User: What surface of the target, a transcriptional regulator from Yersiniaceae, does this nanobody cover?
Target: MNTGNTISNRAKSRRIELGLTQAEVAELAGITQQSYQQLEAGKTKKPRNLLEISSALKCTAQWLMYGKAKLSA
Starting nanobody: QVQLQESGGGLVQAGGSLRLSCAASGTTVSSNAVGWYRQAPGKERELVAGILRSGSTIYADSVKGRFTISRDNAKNTVYLQMNSLKPEDTAVYYCAVNRRNRGSGGDIYRYWGQGTQVTVSS

Structure prediction before any mutation:
């Protein structure tokens, strides 16, 4: 069981908590929906747009990447 | 050529209000996601509020209930109404638009305004 301990799982859980679709997160982050889908699918370990994605998910980059530190800035 | 011009910043007492404007040219605000960001000294730039093509809005937890993003498609302008301002809201505020450039294989680029200073005194 690989839940809750990866950037992919944190991103997905936060998006669902916020009631956002993957397309909406991607649009706000300024990346393609396919790029965002790859992050949630576990295919992107170190996203180039970490700050933009964490901003779209209303969380800190540190929390998104590592699961520690504050959830929100 | 995409250009964004912010205005409406200034000095205000805590509890006060300001309305920021972001006038766009070279793109349309209704066709793209537009966001307001802020950056305080020594901090990373953070998303404050966003409005998607659909009209759906998104807010940072720290401003929810106090700030309202809106757009006027006829004026090609996005607004940020900031009420109940706190000293912690002191920052330079930037608007940004995410736009797909036709000739770049469909890549999405973010274009920024110059920023407008908001200072909230105690």
């Amino acid at each position: 069981m690989n839940t809750g301990n990866t950037i992919s799982n944190r991103a997905k859980s936060r998006r669902i908590e916020l009631g956002l679709t993957q397309a909406e997160v991607a649009e706000l982050a300024g990346i393609t929906q396919q790029s965002y889908q790859q992050l949630e699918a576990g295919k992107t370990k170190k996203p180039r747009n970490l700050l933009e994605i964490s901003s779209a998910l209303k969380c800190t980059a540190q929390w998104l990447m590592y699961g520690k530190a504050k959830l929100s800035a | 050529q995409v250009q964004l011009q912010e205005s409406g910043g200034g000095l205000v007492q805590a509890g006060g209000s300001l309305r920021l404007s972001c006038a766009a040219s070279g793109t349309t605000v209704s066709s793209n996601a537009v966001g307001w960001y802020r950056q305080a000294p020594g901090k990373e730039r953070e998303l404050v509020a966003g409005i998607l093509r659909s009209g759906s809005t998104i807010y940072a937890d720290s401003v929810k209930g106090r700030f309202t993003i809106s757009r006027d498609n006829a004026k090609n302008t996005v607004y940020l109404q900031m009420n109940s301002l706190k000293p912690e809201d002191t920052a330079v505020y930037y608007c940004a638009v995410n736009r797909r450039n036709r000739g770049s294989g469909g890549d999405i680029y973010r274009y920024w305004g110059q920023g407008t200073q908001v200072t909230v005194s105690s």

Advisor: It covers the target's helical stretch from Glu24 to Ala29, the following loop at Gly30 and Ile31, and a flank including Arg14, Leu20, Ser55 and Lys58. Both chains are numbered sequentially, without an antibody scheme. All structures and binding effects here are computational judgments from a modelled interface, not measurements.

User: True or false: relative to the starting design, Leu52→Glu would favor binding.

Advisor: False; it is predicted to disfavor binding strongly. The binder's Leu52, in CDR2, rests against target Glu24, Glu27 and Leu28, whereas this candidate has no reliable placement. Glutamate probably sacrifices hydrophobic packing while bringing negative charge beside acidic residues.

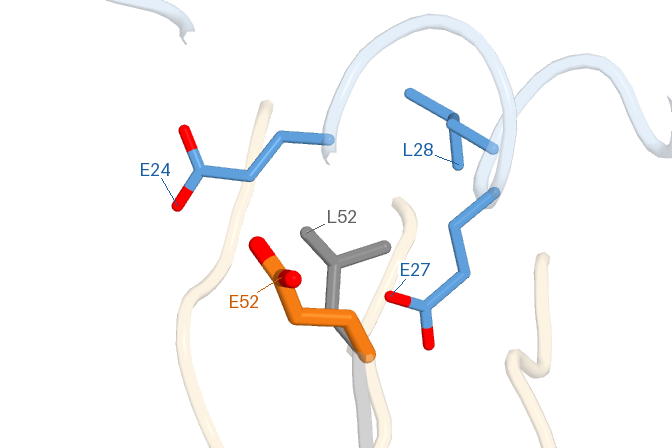
Leu52→Glu is overlaid on the earlier pose near target Glu24, Glu27 and Leu28, with the old side chain gray, the new orange and the target blue. Only one of the repeated predictions is pictured each time, with dashes for its possible hydrogen bonds; the text counts only contacts that most of the models share.

User: Is the Tyr59→Asn + Arg110→Leu version a better binder than the running best?

Advisor: No, it is predicted to be much poorer, and its position is uncertain. The binder's Tyr59 makes a backbone hydrogen bond to target Lys58, while Arg110 in CDR3 bonds to the backbone of target Leu28 and Ala29. Leucine's side chain cannot donate hydrogen bonds, but this candidate alone cannot separate the edits.

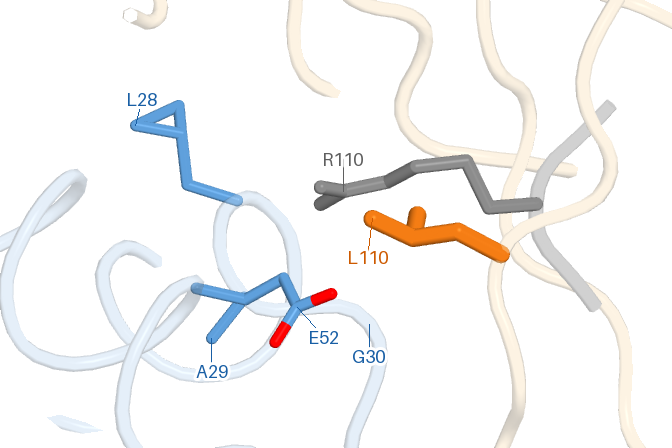
Arg110→Leu is shown with target Leu28, Ala29, Gly30 and Glu52.

User: Should Gly106→Tyr + Asp107→Glu go into affinity maturation?

Advisor: Optional; predicted binding seems unaffected, so the starting design stays. Neither original CDR3 residue holds a steady contact. Tyr106 only grazes target Thr32 and Glu107 finds no lasting partner, so the extra bulk apparently adds little.

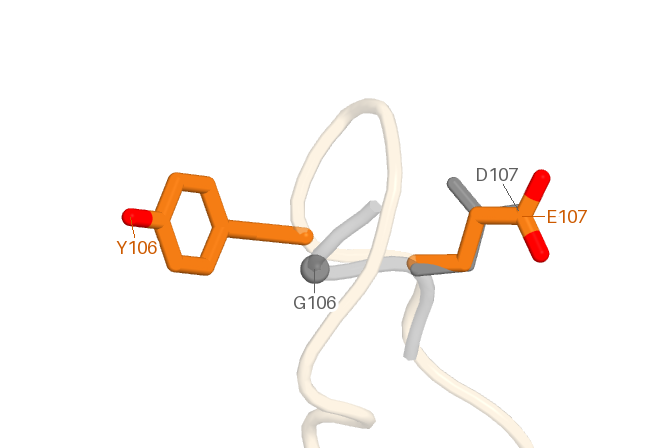
Gly106→Tyr + Asp107→Glu is shown with no target residue close enough to draw.

User: True or false: Leu52→Asn + Ser56→Val would favor binding.

Advisor: False; the prediction is a large loss, with no settled pose. In the binder's CDR2, Ser56 only brushes target Glu24, while Leu52 is well packed. Polar asparagine may be a poor neighbor for target Leu28, though valine could share the blame.

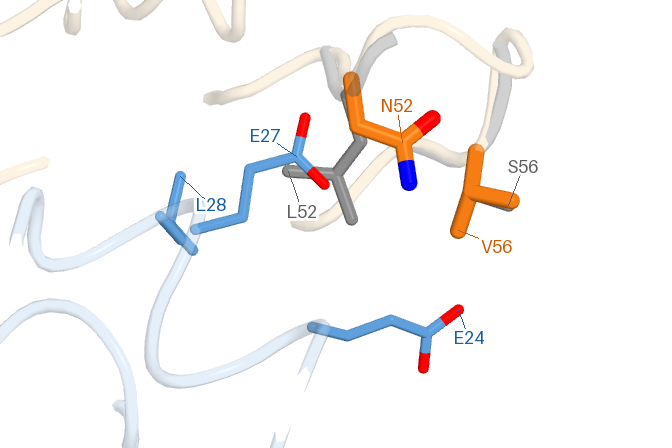
Leu52→Asn + Ser56→Val is overlaid on the earlier pose beside target Glu24, Glu27 and Leu28.

User: Does Leu52→Ile make a better binder?

Advisor: No, a poorer one by prediction, and it cannot be placed confidently. Isoleucine stays hydrophobic but branches nearer the backbone, which suggests that the fit against target Glu24, Glu27 and Leu28 depends on shape too.

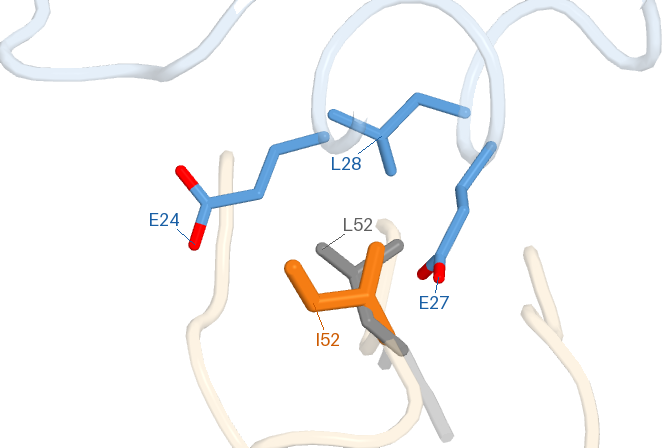
Leu52→Ile is shown against target Glu24, Glu27 and Leu28.

User: Does Ile108→Leu belong in the maturation round?

Advisor: No; it seems to undermine predicted binding. The binder's Ile108, in CDR3, lies against target Gly30 and Ile31. Leucine yields no trustworthy pose, so contacts cannot explain why such a modest swap hurts.

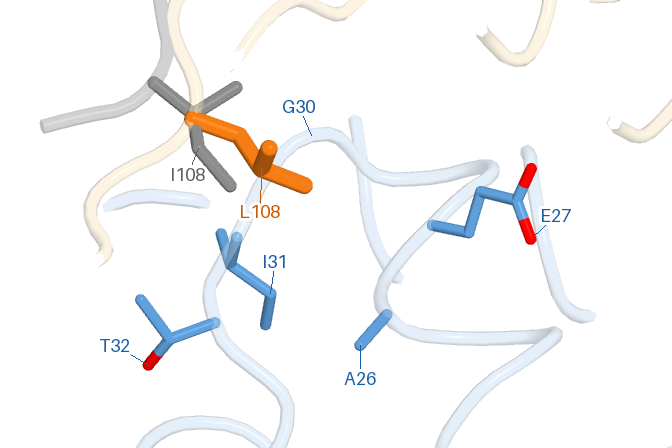
Ile108→Leu is shown near target Ala26, Glu27, Gly30, Ile31 and Thr32.

User: True or false: Leu52→Pro would favor binding.

Advisor: False; it is expected to disfavor binding sharply, and no convincing arrangement emerges. Proline lacks leucine's reach toward target Glu24, Glu27 and Leu28, and its ring may distort the CDR2 backbone.

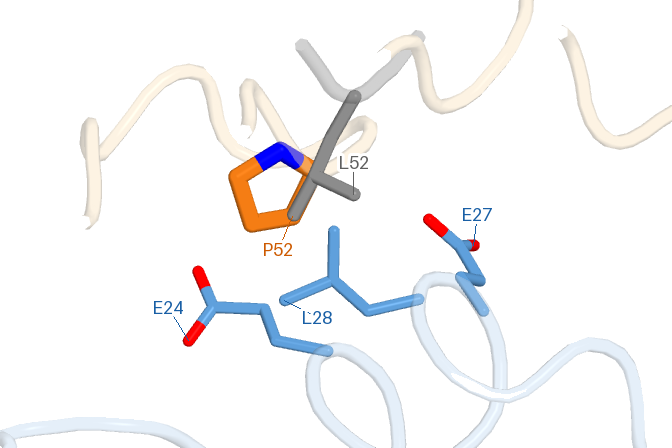
Leu52→Pro is shown with target Glu24, Glu27 and Leu28.

User: Is Tyr59→Asn alone better than the running best?

Advisor: No, they are predicted to be on par, and the start is retained. Asn59 keeps the backbone hydrogen bond to target Lys58, which needs no particular side chain. The binder's Lys64 no longer sits near that like charge, without evident benefit. This points to Arg110→Leu as the likely cause of the earlier pair's loss.

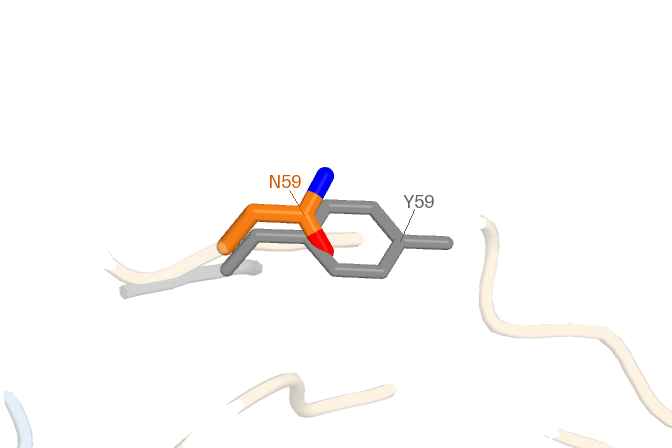
Tyr59→Asn is shown with no target residue near enough to draw.

User: Should Arg53→Asn go into maturation?

Advisor: No; modelled binding seems to suffer. Arg53 in CDR2 lies along target Glu27, forming a salt bridge and a backbone hydrogen bond. The candidate's pose is unresolved, but short, neutral asparagine cannot supply that charge pairing.

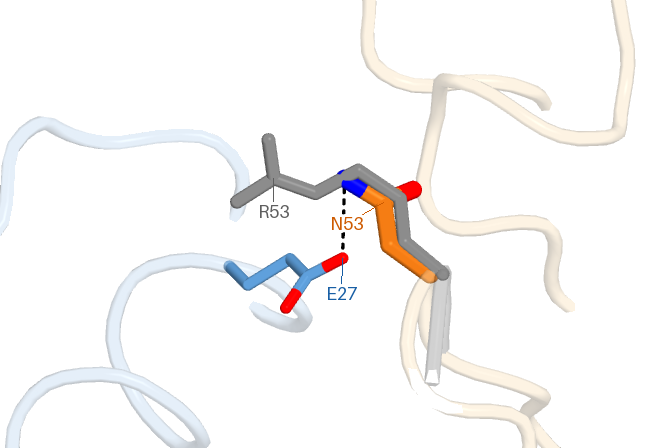
Arg53→Asn is shown beside target Glu27.

User: True or false: Ser56→Thr + Ile58→Thr would favor binding.

Advisor: True, by prediction, and this candidate becomes the running best. Like serine, the binder's Thr56 just skims target Glu24. Its Thr58, also in CDR2, gives up isoleucine's contact with target Leu20, still touches Leu28 and Lys58, and adds a hydrogen bond to that lysine. The lysine loses its links to binder Tyr59 and Asp61 and its proximity to binder Lys64. The new bond may explain the gain, but the edits come together.

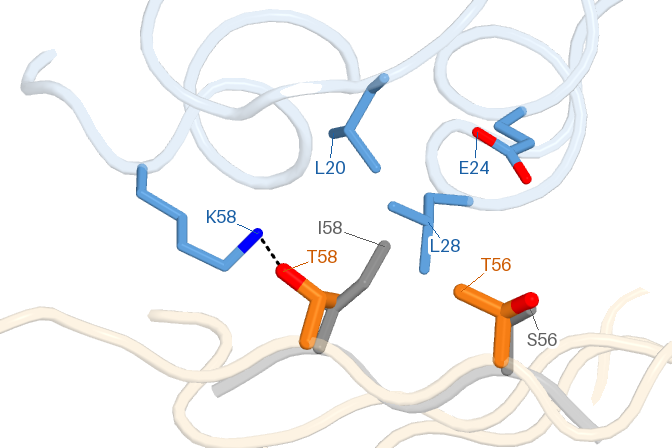
Ser56→Thr + Ile58→Thr is shown with target Leu20, Glu24, Leu28 and Lys58.

User: Is the Thr56→Lys version a better binder?

Advisor: Yes, it is predicted to be better, and it is carried forward alongside Thr58. Where threonine hardly meets target Glu24, lysine packs against it, forms a salt bridge and hydrogen-bonds to the backbone of target Gly19. Its length and positive charge appear to bring these partners within reach.

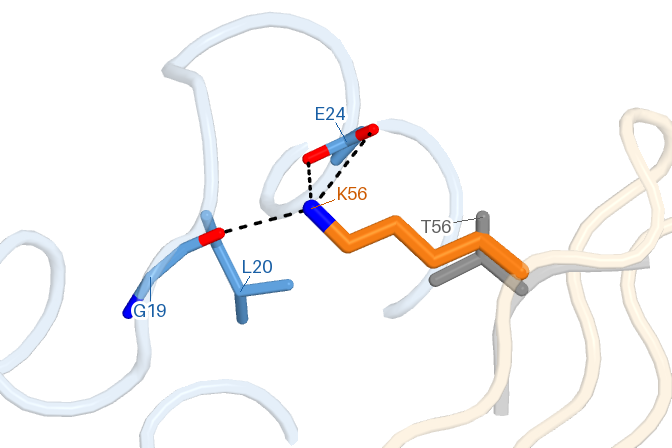
Thr56→Lys is shown with target Gly19, Leu20 and Glu24.

User: Should Arg53→His + Asn98→Tyr go into the round?

Advisor: No; the pair seems to undermine predicted binding severely. His53 still touches and hydrogen-bonds to target Glu27, but the salt bridge disappears. In CDR3, Tyr98 rests on target Leu28 and Gly30 without asparagine's bonds to the backbone of Glu27 and Leu28. Either loss could matter, and the added packing apparently does not compensate.

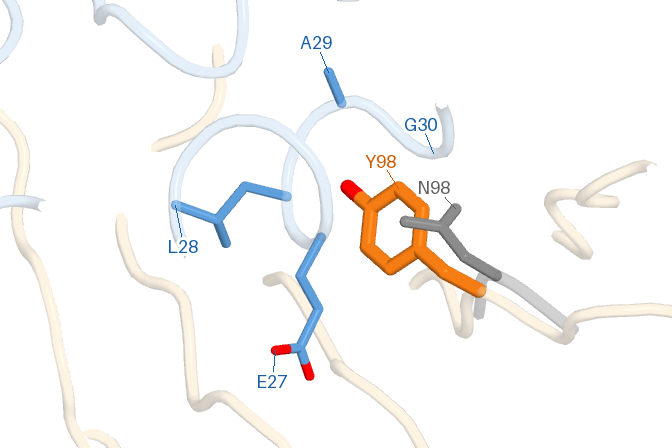
Asn98→Tyr is shown with target Glu27, Leu28, Ala29 and Gly30.

User: True or false: Thr58→Ile would favor binding relative to the running best.

Advisor: False; it is computed to disfavor binding. Isoleucine regains target Leu20 but loses contact with Leu28 and the hydrogen bond to target Lys58. Binder Tyr59 and Asp61 reconnect with that lysine, and binder Leu47 shifts from it to Leu28, yet this is not enough. The reversal isolates Thr58 as useful, probably through its hydroxyl.

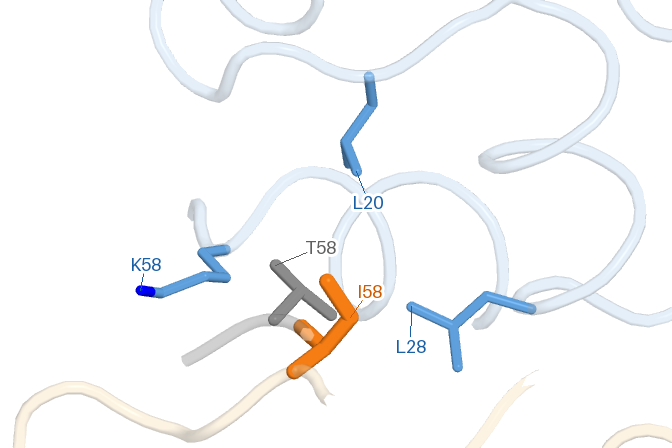
Thr58→Ile is shown with target Leu20, Leu28 and Lys58.

User: Does Ile108→Gln give a better binder?

Advisor: No, the two are on par in the predictions, so isoleucine stays. In the running best it touches only target Gly30, and glutamine does likewise. This position evidently need not be hydrophobic.

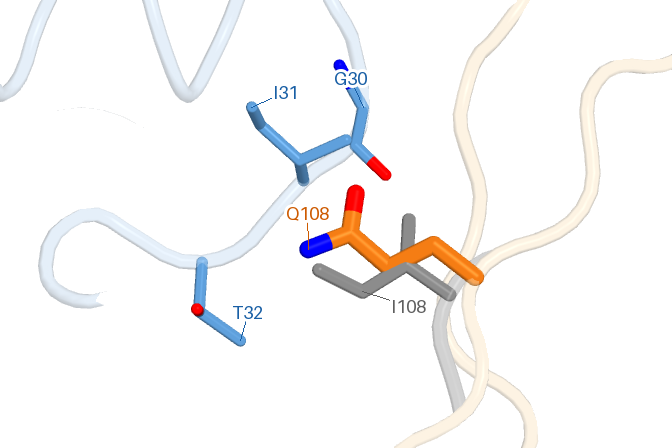
Ile108→Gln is shown near target Gly30, Ile31 and Thr32.

User: Should Ile108→Asp go into maturation?

Advisor: Yes; it seems to boost predicted binding and joins the running best. Asp108 keeps the contact with target Gly30 and adds a backbone-to-backbone hydrogen bond there. The neighboring binder Asp107 now nestles against target Ile31 and bonds to the backbone of Thr32. With no new salt bridge, the gain plausibly comes from CDR3 settling better against this loop.

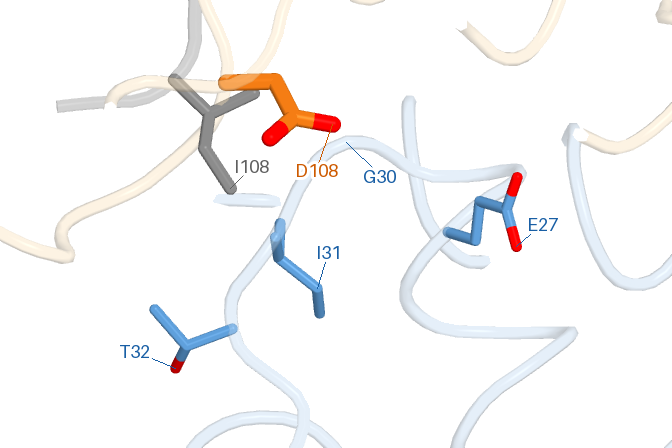
Ile108→Asp is shown with target Glu27, Gly30, Ile31 and Thr32.

User: True or false: Asp107→Glu would favor binding.

Advisor: False; predicted binding is essentially unchanged, and aspartate stays. The longer glutamate trades the packing on target Ile31 and the bond to Thr32 for glancing contacts with Gly30, Ile31 and Asn49. The contacts do not explain why this costs so little.

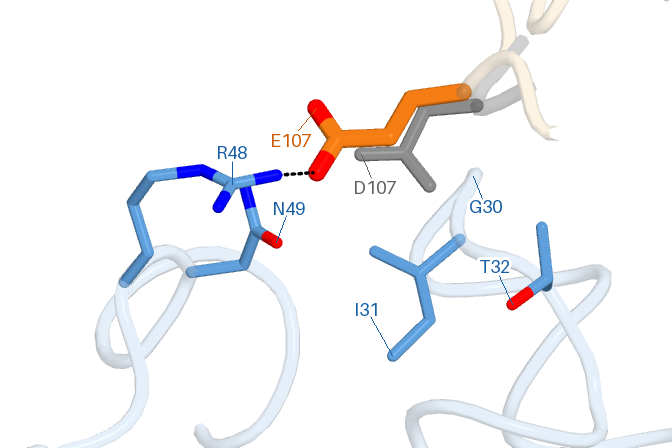
Asp107→Glu is shown near target Gly30, Ile31, Thr32, Arg48 and Asn49.

User: Is the Ala33→His version better than the running best?

Advisor: No, it is expected to bind less well. The binder's Ala33, in CDR1, touches target Glu27, and histidine also reaches Leu28. However, binder Arg110 loses its bond to target Ala29, and binder Thr58 stops packing against target Lys58. The ring may crowd the interface.

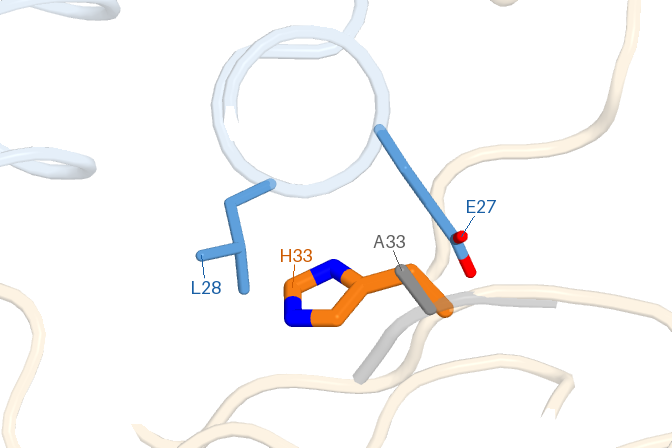
Ala33→His is shown against target Glu27 and Leu28.

User: Which design comes out best, and what does this target want?

Advisor: The best carries Ser56→Lys + Ile58→Thr + Ile108→Asp. It is predicted to bind far better than the start, with moderate confidence in the modelled interface.
Final nanobody: QVQLQESGGGLVQAGGSLRLSCAASGTTVSSNAVGWYRQAPGKERELVAGILRSGKTTYADSVKGRFTISRDNAKNTVYLQMNSLKPEDTAVYYCAVNRRNRGSGGDDYRYWGQGTQVTVSS

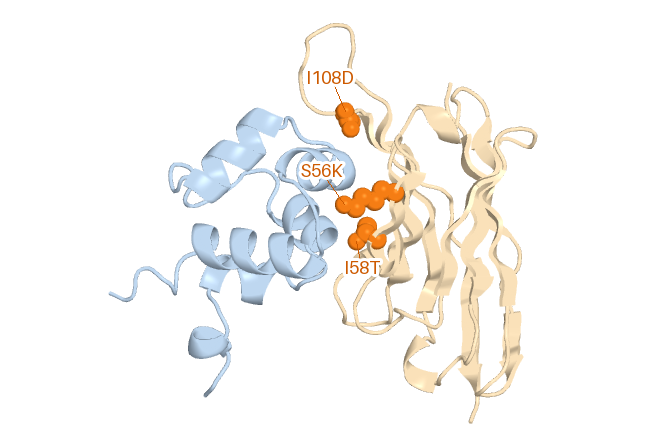
The final complex is shown with the target pale blue, the binder pale orange and the side chains that differ from the start as orange spheres.

The predictions favor a snug fit around target Glu24, Glu27 and Leu28, with leucine at binder position 52 and a small alanine at 33. Long, positive side chains suit the acidic helix: binder Arg53 pairs with Glu27, and binder Lys56 with Glu24. At binder position 58, threonine offers both packing and a hydrogen bond to target Lys58.

In CDR3, they favor hydrogen-bond donors facing the target backbone from Glu27 to Ala29, as Asn98 and Arg110 do, although neither is changed alone. Aspartate at binder position 108 appears to seat the loop along target Gly30 to Thr32, while binder positions 59, 106 and 107 tolerate the substitutions tried.

The predictions argue against replacing the binder's Leu52, even with isoleucine, removing the charge at 53, adding bulk at 33, placing leucine at 108, or trading hydrogen bonds to the target backbone for hydrophobic bulk.